The target was a bacterial protein containing a ParE-like toxin domain. Its binding site combined a largely hydrophobic patch of strands with helices rich in charged side chains.

Target sequence: MTSDTTREFRRRLAALSPDVRAYARRAYARWMRDPWHPSLQFKTIHQTLPIYSVRIGLHWRAIGVKRDDMIVWFWIGSHKHYDQKVEQLRRTQ

Starting nanobody sequence: QVQLVETGGGLVQPGGSLRLSCTASGFPFSFFTMTWYRQAPGKQRELVAVIKGDDGSTNYTDSVRGRFTISRDNTKNMVYLQMNSLKPEDTAVYYCNVESFGSWGQGTQVTVSS

Computed backbone of the complex, before any changes:
């Protein structure tokens, strides 16, 4: 499974602290080796669209959309903001 | 499955106007930057206009600035291109596109001719 990132994702990532960016790099490296590693909590979060989330460290998550065998990562944020984002996404058709 | 469908093209006289529409599906539309491109016969596909998903900010290639307006409706998953003061040089197939997917639809033909 391959991946890509949106401009918005990269902008959000660049605005995070160096520690969070390091967590993201480690989570990405693990995801590339084994997307289904239990620590990643890589899972679908939408009923009809192939939208996935992945855990980044203890307090952060990223969200992507799957196309074929590729994930396009379009959002990253704290777990608090993640809950609001998931609700917003579930209203999207 | 990402799908992008362009409509609204046609034949118009110089100085006229057209509004192009793009219907998008298969991805979380409001989070993605959308772009209009065009390709004239024998030329490379060129960027026309961009509208960002995050803040709705827009940008345009110089040859259309002030004449074309890109907009979006996140409730309908639609992108629009309002084209005013059309010139023969605007004759092309127009495509909408979403970043990072690399897929293209059939486009919509715009012909500006007397």
């Amino acid at each position: 499974m391959t991946s890509d990132t949106t401009r918005e994702f990269r902008r959000r990532l660049a605005a995070l602290s160096p520690d969070v960016r390091a967590y993201a790099r480690r989570a990405y490296a693990r995801w590339m080796r084994d997307p289904w590693h239990p620590s990643l909590q890589f899972k679908t979060i939408h009923q009809t669209l192939p939208i996935y989330s992945v855990r980044i460290g203890l307090h952060w998550r990223a969200i992507g959309v799957k196309r074929d065998d590729m994930i396009v990562w379009f959002w990253i944020g704290s777990h608090k903001h993640y809950d609001q984002k998931v609700e917003q996404l579930r209203r999207t058709q | 499955q990402v799908q992008l469908v362009e409509t609204g093209g046609g034949l118009v006289q110089p100085g006229g106007s057209l509004r192009l529409s793009c219907t998008a599906s298969g991805f979380p539309f409001s989070f993605f930057t959308m772009t209009w491109y065009r390709q004239a016969p024998g030329k490379q596909r060129e960027l026309v206009a961009v509208i960002k998903g995050d803040d709705g900010s827009t940008n345009y290639t110089d040859s259309v600035r002030g004449r074309f307006t890109i907009s979006r409706d996140n409730t309908k998953n639609m992108v629009y291109l309002q084209m005013n003061s059309l010139k023969p040089e605007d004759t092309a197939v127009y495509y909408c596109n979403v970043e990072s997917f690399g897929s293209w639809g059939q486009g919509t033909q715009v012909t500006v001719s007397s």

All structures and outcomes described here were computed, not measured. Residues are numbered sequentially along each chain, rather than by an antibody scheme. Every swap was made in the nanobody's binding loops (CDR1, CDR2 and CDR3), and each round started from, and was compared with, the best design so far.

## Round 1: position 27

Phe27 to Pro replaced a CDR1 ring that grazed the target's Leu49 and Val65. The prediction: probably a far worse binder. No reliable binding pose emerged. Since Phe27 made so little contact, it may have mattered more for supporting the loop's shape, which proline could distort.

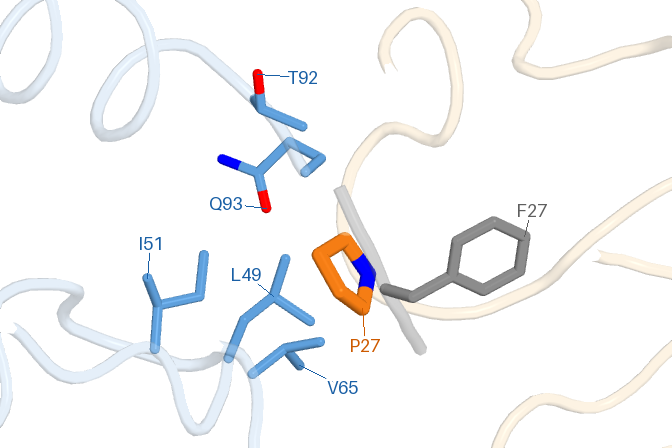
Phe27 to Pro, overlaid on the earlier pose, with the old side chain gray, the new one orange and target residues, including Leu49 and Val65, blue. Throughout, dashed lines are the polar contacts of just the one model drawn; only those that persist from model to model count as bonds in the text.

## Round 2: positions 28, 32 and 103

Pro28 to Glu, Phe32 to His and Ser103 to Val came together. Pro28 and Phe32 both rested on the target's hydrophobic patch around Val65 and Phe74, while Ser103 brushed its Arg67. These swaps were instructive because they severely impaired predicted binding. The nanobody could not be placed with confidence, perhaps because polar side chains are costly to bury against a greasy surface.

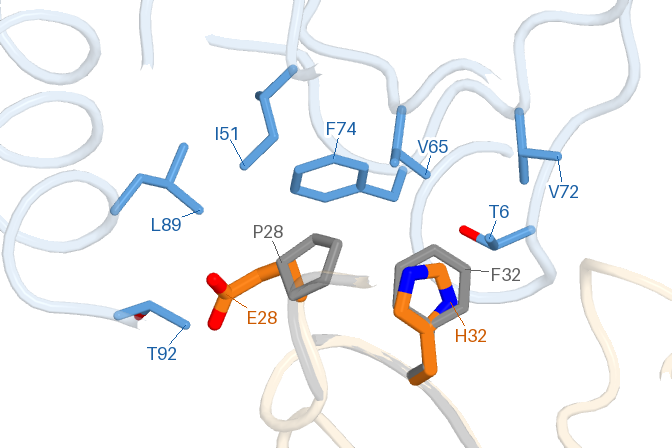
Pro28 to Glu and Phe32 to His, overlaid on the earlier pose near target Ile51, Val65 and Phe74.

## Round 3: positions 52, 99 and 100

The swaps were Lys52 to Arg, Glu99 to Val and Ser100 to Arg. Lys52 had no stable partner, whereas Glu99 and Ser100 hydrogen-bonded to the target backbone at Arg7 and Thr5, respectively. With these changes, the modelled nanobody appeared to bind less tightly. Val99 made no lasting contact. Arg100 formed a salt bridge with target Asp4 but sat near target Arg10, and Arg52 lay against target Arg7. Lost hydrogen bonds and charge repulsion probably outweighed the new bridge.

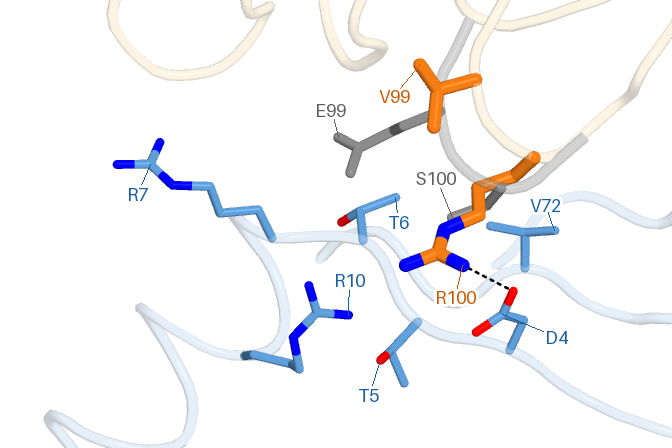
Ser100 to Arg and Glu99 to Val, with target Asp4, Thr6, Arg7 and Arg10.

## Round 4: positions 30, 100 and 101

This round combined Ser30 to Thr, Ser100 to Asn and Phe101 to Lys. Ser30 had no consistent contact; Ser100 and Phe101 leaned on target Val72, and Phe101 also met target Arg67. The computed verdict: probably a much weaker binder. No dependable pose was found. A lysine beside the positive Arg67 was a plausible cause, although it was not tested alone.

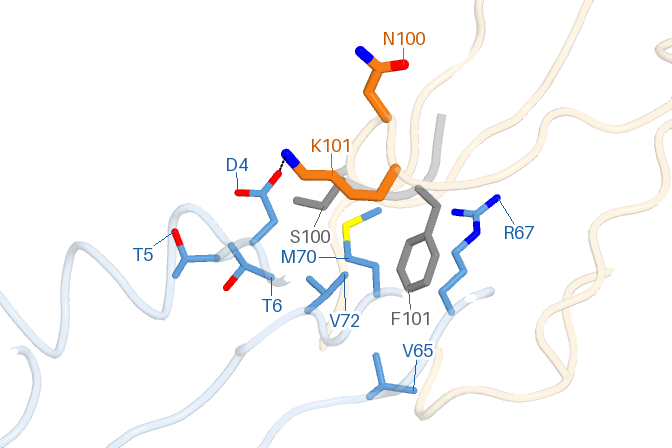
Phe101 to Lys and Ser100 to Asn, with target Thr5, Arg67 and Val72.

## Round 5: positions 30, 52 and 100

Ser30 to Gly, Lys52 to Gly and Ser100 to Gly removed three side chains, of which only Ser100 steadily engaged the target, at Thr5 and Val72. The combination deserved a look because it weakened predicted binding. Gly100 only skimmed target Arg67 and Val72. The binder's Asp54 moved its salt bridge from target Arg11 to Arg12, while its neighbour Asp55 took over Arg11. The glycines may have left the loops too flexible.

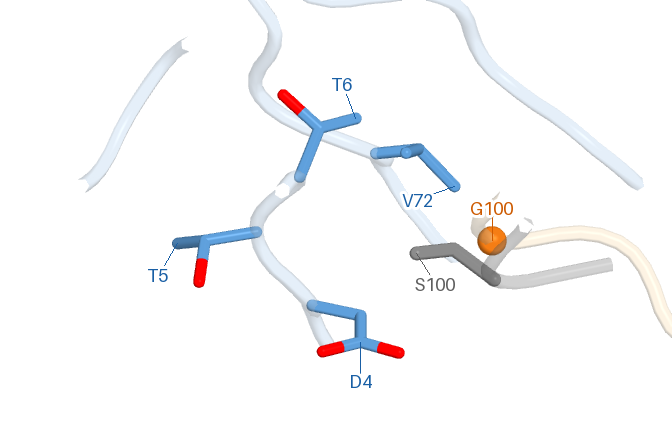
Ser100 to Gly, with target Thr5, Thr6 and Val72.

## Round 6: positions 30 and 31

Ser30 to Thr accompanied Phe31 to Tyr. Ser30 lacked a steady partner, while Phe31 nestled among the target's Phe74, Lys85, Gln88 and Leu89. With both swaps, the nanobody was predicted to bind about as tightly, and the starting design stayed. Tyr31 kept most of the ring's contacts and hydrogen-bonded to Lys85, but the binder's Ser100 lost its bond to target Thr5. Gains and losses may have cancelled.

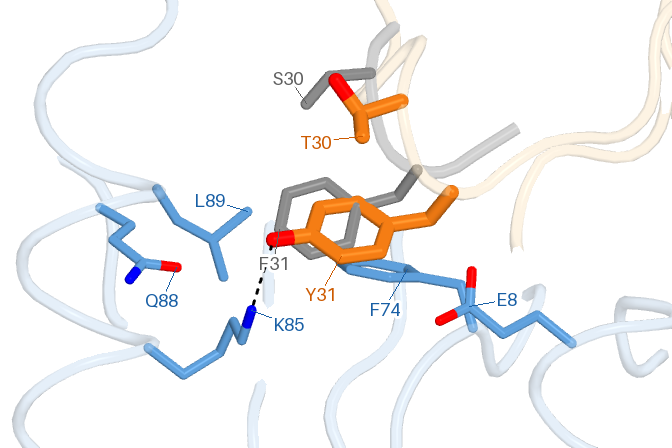
Phe31 to Tyr and Ser30 to Thr, with target Phe74, Lys85 and Leu89.

## Round 7: position 100

Ser100 to Pro changed the CDR3 residue that bonded to the backbone of target Thr5 and touched Val72. The prediction: probably a better binder, and this became the best design so far. Pro100 settled against the target's Thr6, Val65, Val72 and Phe74, with a backbone hydrogen bond to Arg67. The pose shifted, moving the binder's Pro28 off the strands and onto target Leu49. Proline's compact, nonpolar ring likely suited the hydrophobic patch while also stiffening the loop.

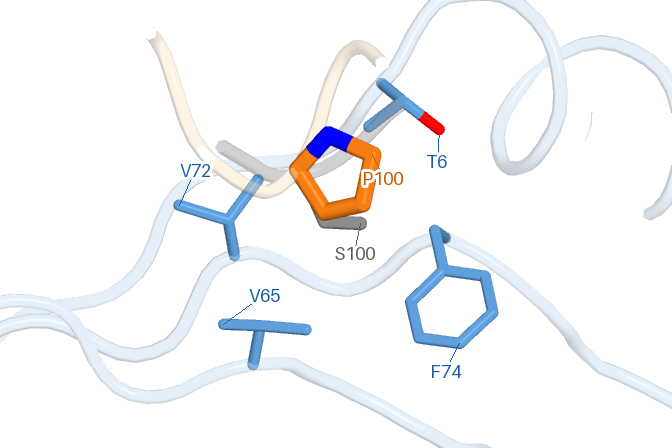
Ser100 to Pro, with the old binder overlaid on the new pose near target Thr6, Val65, Val72 and Phe74.

## Round 8: position 102

Gly102 to Pro altered a CDR3 residue in light contact with target Arg67. The swap was informative because it reduced predicted binding. Pro102 pressed more fully against Arg67, but the binder's Phe101 lost its backbone hydrogen bond to that residue. Glycine may have allowed a backbone shape that other residues adopt poorly.

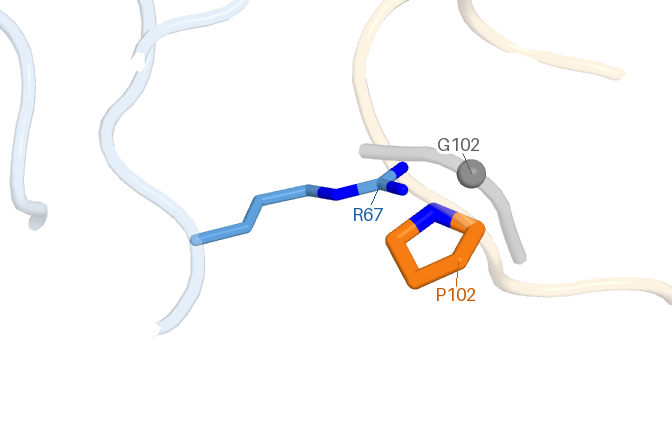
Gly102 to Pro, beside target Arg67.

## Round 9: positions 31, 54 and 101

Phe31 to Val, Asp54 to Tyr and Phe101 to Leu spanned all three loops. On the target, Phe31 touched Ile63, Phe74, Lys85 and Leu89, Asp54 paired with Arg12, and Phe101 met Val65 and Arg67. With these swaps, the modelled nanobody appeared to bind far less tightly. It had no convincing pose. Shrinking the ring at 31 and removing the charge at 54 were plausible causes, though neither was isolated.

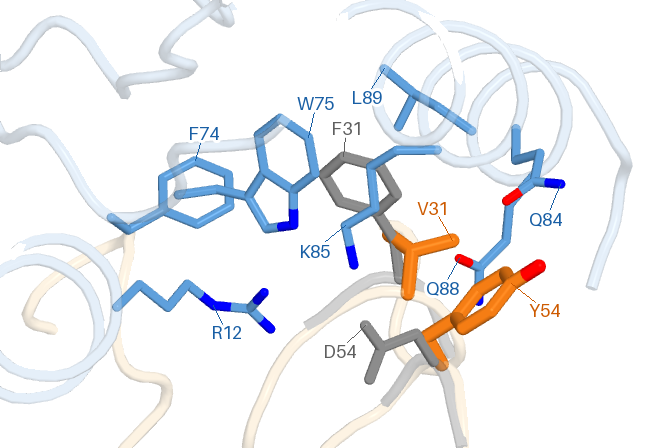
Phe31 to Val and Asp54 to Tyr, overlaid on the earlier pose near target Arg12, Phe74 and Leu89.

## Round 10: positions 26, 50 and 102

The swaps were Gly26 to Phe, Val50 to Ile and Gly102 to Ala. Gly26 grazed target Leu49, Gly102 grazed target Arg67, and Val50 had no regular contact. The computed verdict: probably a far poorer binder. Its placement on the target was uncertain. Adding side chains where glycines had been may have disturbed the loops.

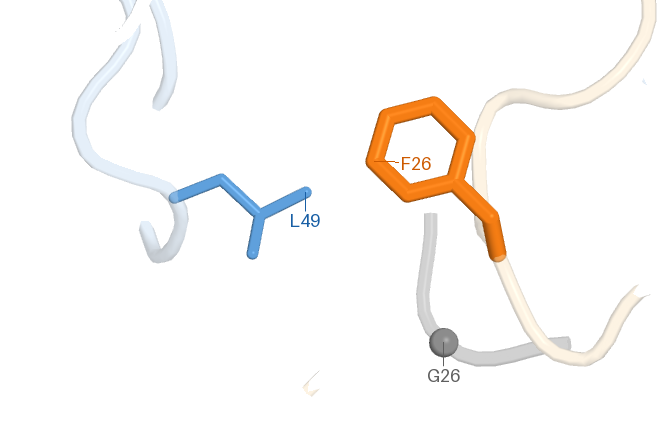
Gly26 to Phe, overlaid on the earlier pose beside target Leu49.

## Round 11: positions 26, 33 and 102

Gly26 to Asn, Thr33 to Ala and Gly102 to Val changed residues that lightly touched the target's Leu49, Glu8 and Arg67, respectively. The set merited attention because it sharply lowered predicted binding. Asn26 had no stable partner, Ala33 still brushed Glu8, and Val102 rested on Arg67. These modest contact changes did not explain so large a drop.

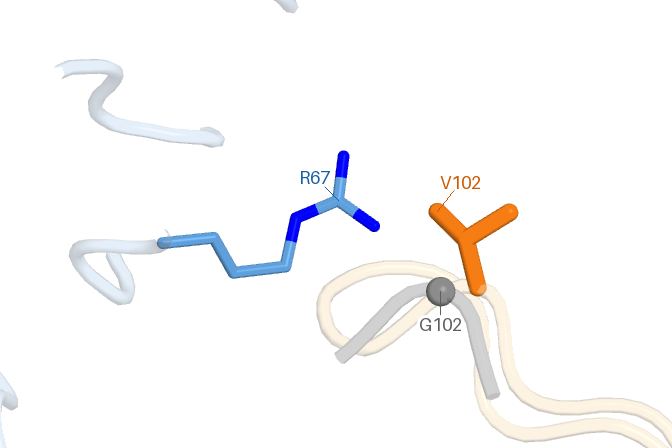
Gly102 to Val, beside target Arg67.

## Round 12: positions 30 and 33

Ser30 to Gly was paired with Thr33 to Glu in CDR1. The backbone of Ser30 hydrogen-bonded to target Gln88, and Thr33 just reached target Glu8. With this pair, the nanobody was predicted to bind more tightly, and both swaps joined Pro100 in the best design so far. Gly30 kept the backbone bond, while Glu33 formed salt bridges with target Arg7 and Arg11 despite lying against the negative Glu8. Those bridges offered a likely explanation, but the two swaps were not separated.

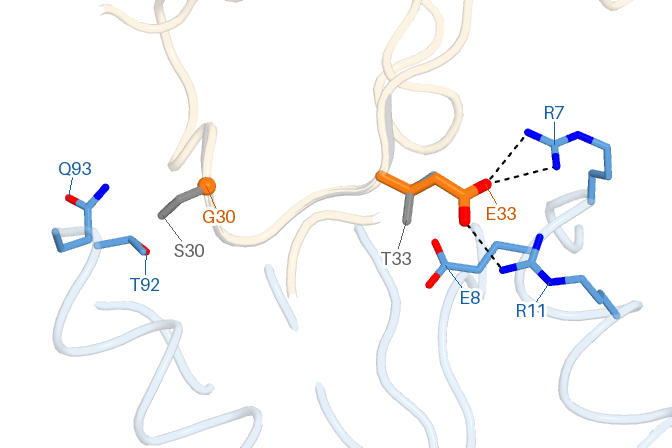
Thr33 to Glu and Ser30 to Gly, with target Arg7, Glu8 and Arg11.

## Round 13: positions 30 and 99

Gly30 to Phe came with Glu99 to Asp. Gly30 bonded to target Gln88, while Glu99 lay along target Thr6 and bonded to the backbone of Arg7. The prediction: probably a much worse binder. Phe30 touched Gln88 without the hydrogen bond, Asp99 only grazed Thr6, and the binder's Phe32 lost contact with target Val65. Aspartate keeps glutamate's charge but is one carbon shorter, so it may have lacked the necessary reach.

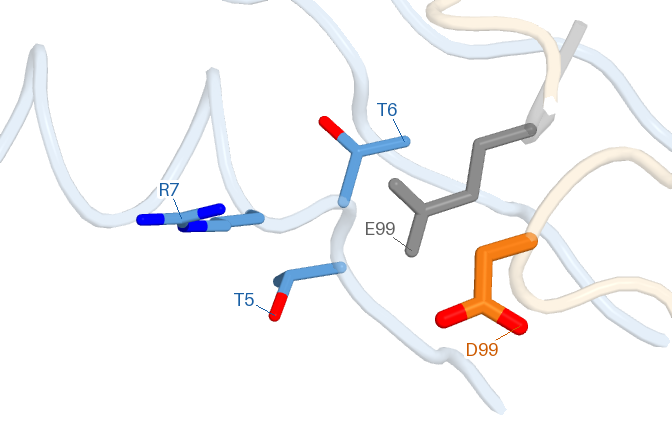
Glu99 to Asp, with target Thr5, Thr6 and Arg7.

## Round 14: positions 31, 54 and 101

This round tried Phe31 to Tyr, Asp54 to Ser and Phe101 to Tyr. Phe31 sat between the target's Phe74 and the helix carrying Lys85; Asp54 paired with target Arg12, and Phe101 met target Val65 and Arg67. The trio was notable because it greatly impaired predicted binding. No trustworthy pose remained. Since Tyr31 had been tolerated in round 6, suspicion fell more on the missing charge at 54 or the added hydroxyl at 101, although the pose had shifted since then.

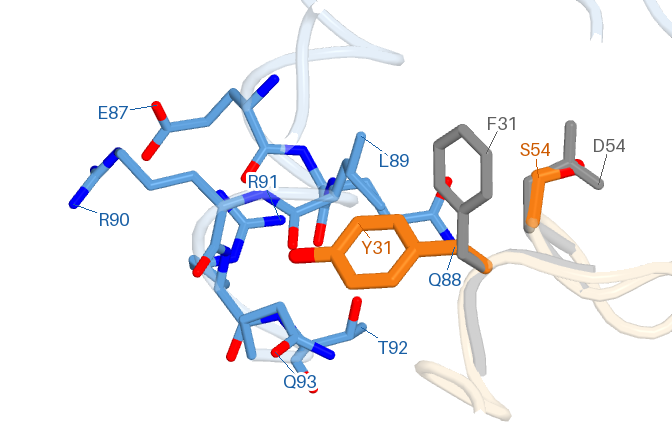
Phe31 to Tyr and Asp54 to Ser, overlaid on the earlier pose near target Gln88, Leu89 and Thr92.

## Round 15: positions 30, 99 and 101

Gly30 to Phe and Glu99 to Asp were combined with Phe101 to Leu. The old residues hydrogen-bonded to the target's Gln88, Arg7 and Arg67, respectively. With all three swaps, the modelled nanobody appeared to bind less tightly. The pose shifted, and Phe30 and Asp99 again lacked their predecessors' bonds. Leu101 kept its backbone bond and lay against target Val65, Arg67 and Val72. The drop was smaller than in round 13, suggesting that leucine helped in this setting.

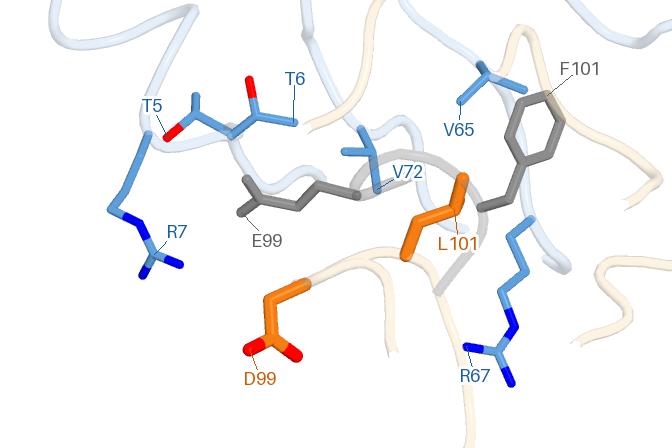
Phe101 to Leu and Glu99 to Asp, with target Thr6, Val65, Arg67 and Val72.

## Round 16: positions 28, 53 and 101

The swaps were Pro28 to Val, Gly53 to Ala and Phe101 to Leu. On the target, Pro28 touched Leu49, Leu89 and Thr92, Gly53 brushed Gln88, and Phe101 met Val65 and Arg67. The computed verdict: probably a better binder, so all three were carried forward. Val28 stayed on Leu89 and Thr92, Ala53 grazed target Lys85, and Leu101 rested on Val65. The binder's Phe31 gained contact with target Ile51, while its Glu33 lost the bridge to target Arg7. Better seating of Phe31 may have contributed, but no single swap could be credited.

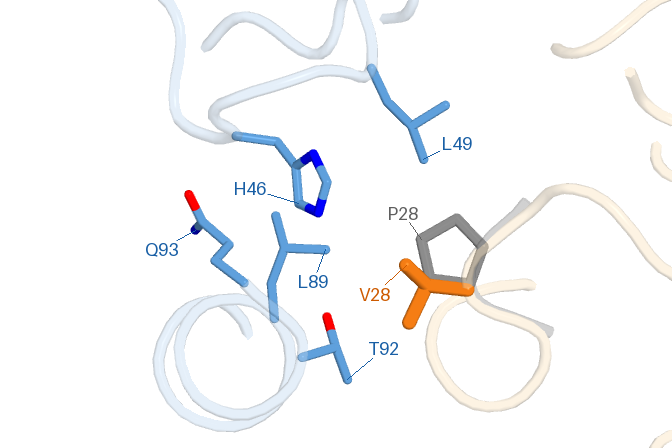
Pro28 to Val, with target Leu49, Leu89 and Thr92.

## Round 17: positions 31, 33 and 99

Phe31 to Trp, Glu33 to Asp and Glu99 to Asp each changed size within a chemical class. Phe31 occupied the target pocket around Ile51, Phe74 and Leu89, Glu33 paired with target Arg11, and Glu99 bonded to target Arg7. The set was worth a look because predicted binding fell steeply. No reliable pose emerged. Tryptophan may have been too bulky, or the aspartates too short.

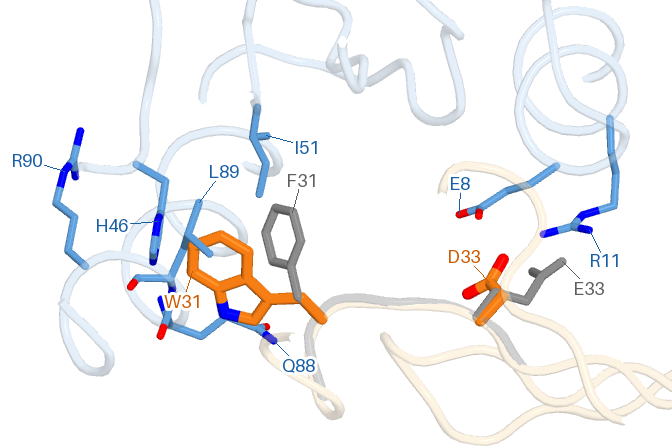
Phe31 to Trp and Glu33 to Asp, overlaid on the earlier pose near target Arg11, Ile51 and Leu89.

## What the predictions favored

The best design overall came from round 16. It carried Pro28 to Val, Ser30 to Gly, Thr33 to Glu, Gly53 to Ala, Ser100 to Pro and Phe101 to Leu. It was predicted to bind far better than the starting nanobody, with a confidently modelled interface.

Final sequence: QVQLVETGGGLVQPGGSLRLSCTASGFVFGFFEMTWYRQAPGKQRELVAVIKADDGSTNYTDSVRGRFTISRDNTKNMVYLQMNSLKPEDTAVYYCNVEPLGSWGQGTQVTVSS

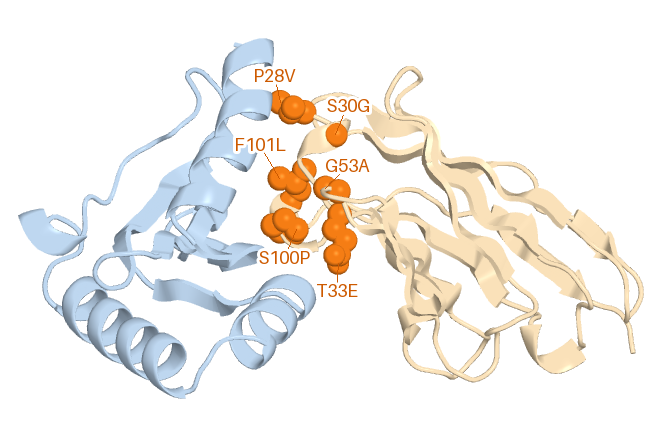
The whole final complex, with the target pale blue, the binder pale orange and side chains that differ from the start as orange spheres.

The predictions favored a hydrophobic core, with the binder's Phe31 reaching between the target's strands and helix, and its Phe32 and Pro100 covering target Val65 and Phe74. Proline at 100 was the only swap to improve the best design on its own. Medium-sized nonpolar residues, Val28 and Leu101, suited the edges of this core.

Around it, the models favored acidic side chains with enough reach: Glu33 for target Arg11, Asp54 for target Arg12 and Lys85, and Glu99 for the backbone of target Arg7. Glycine sufficed at binder position 30, whose bond to target Gln88 came from the backbone.

The predictions argued against proline at binder positions 27 and 102. Less certainly, because the swaps came in groups, they also disfavored polar replacements at 28, 32, 100 or 101, a much smaller or larger residue at 31, loss of the charge at 54, shortening Glu99, and adding any of the tested side chains to Gly26 or Gly102.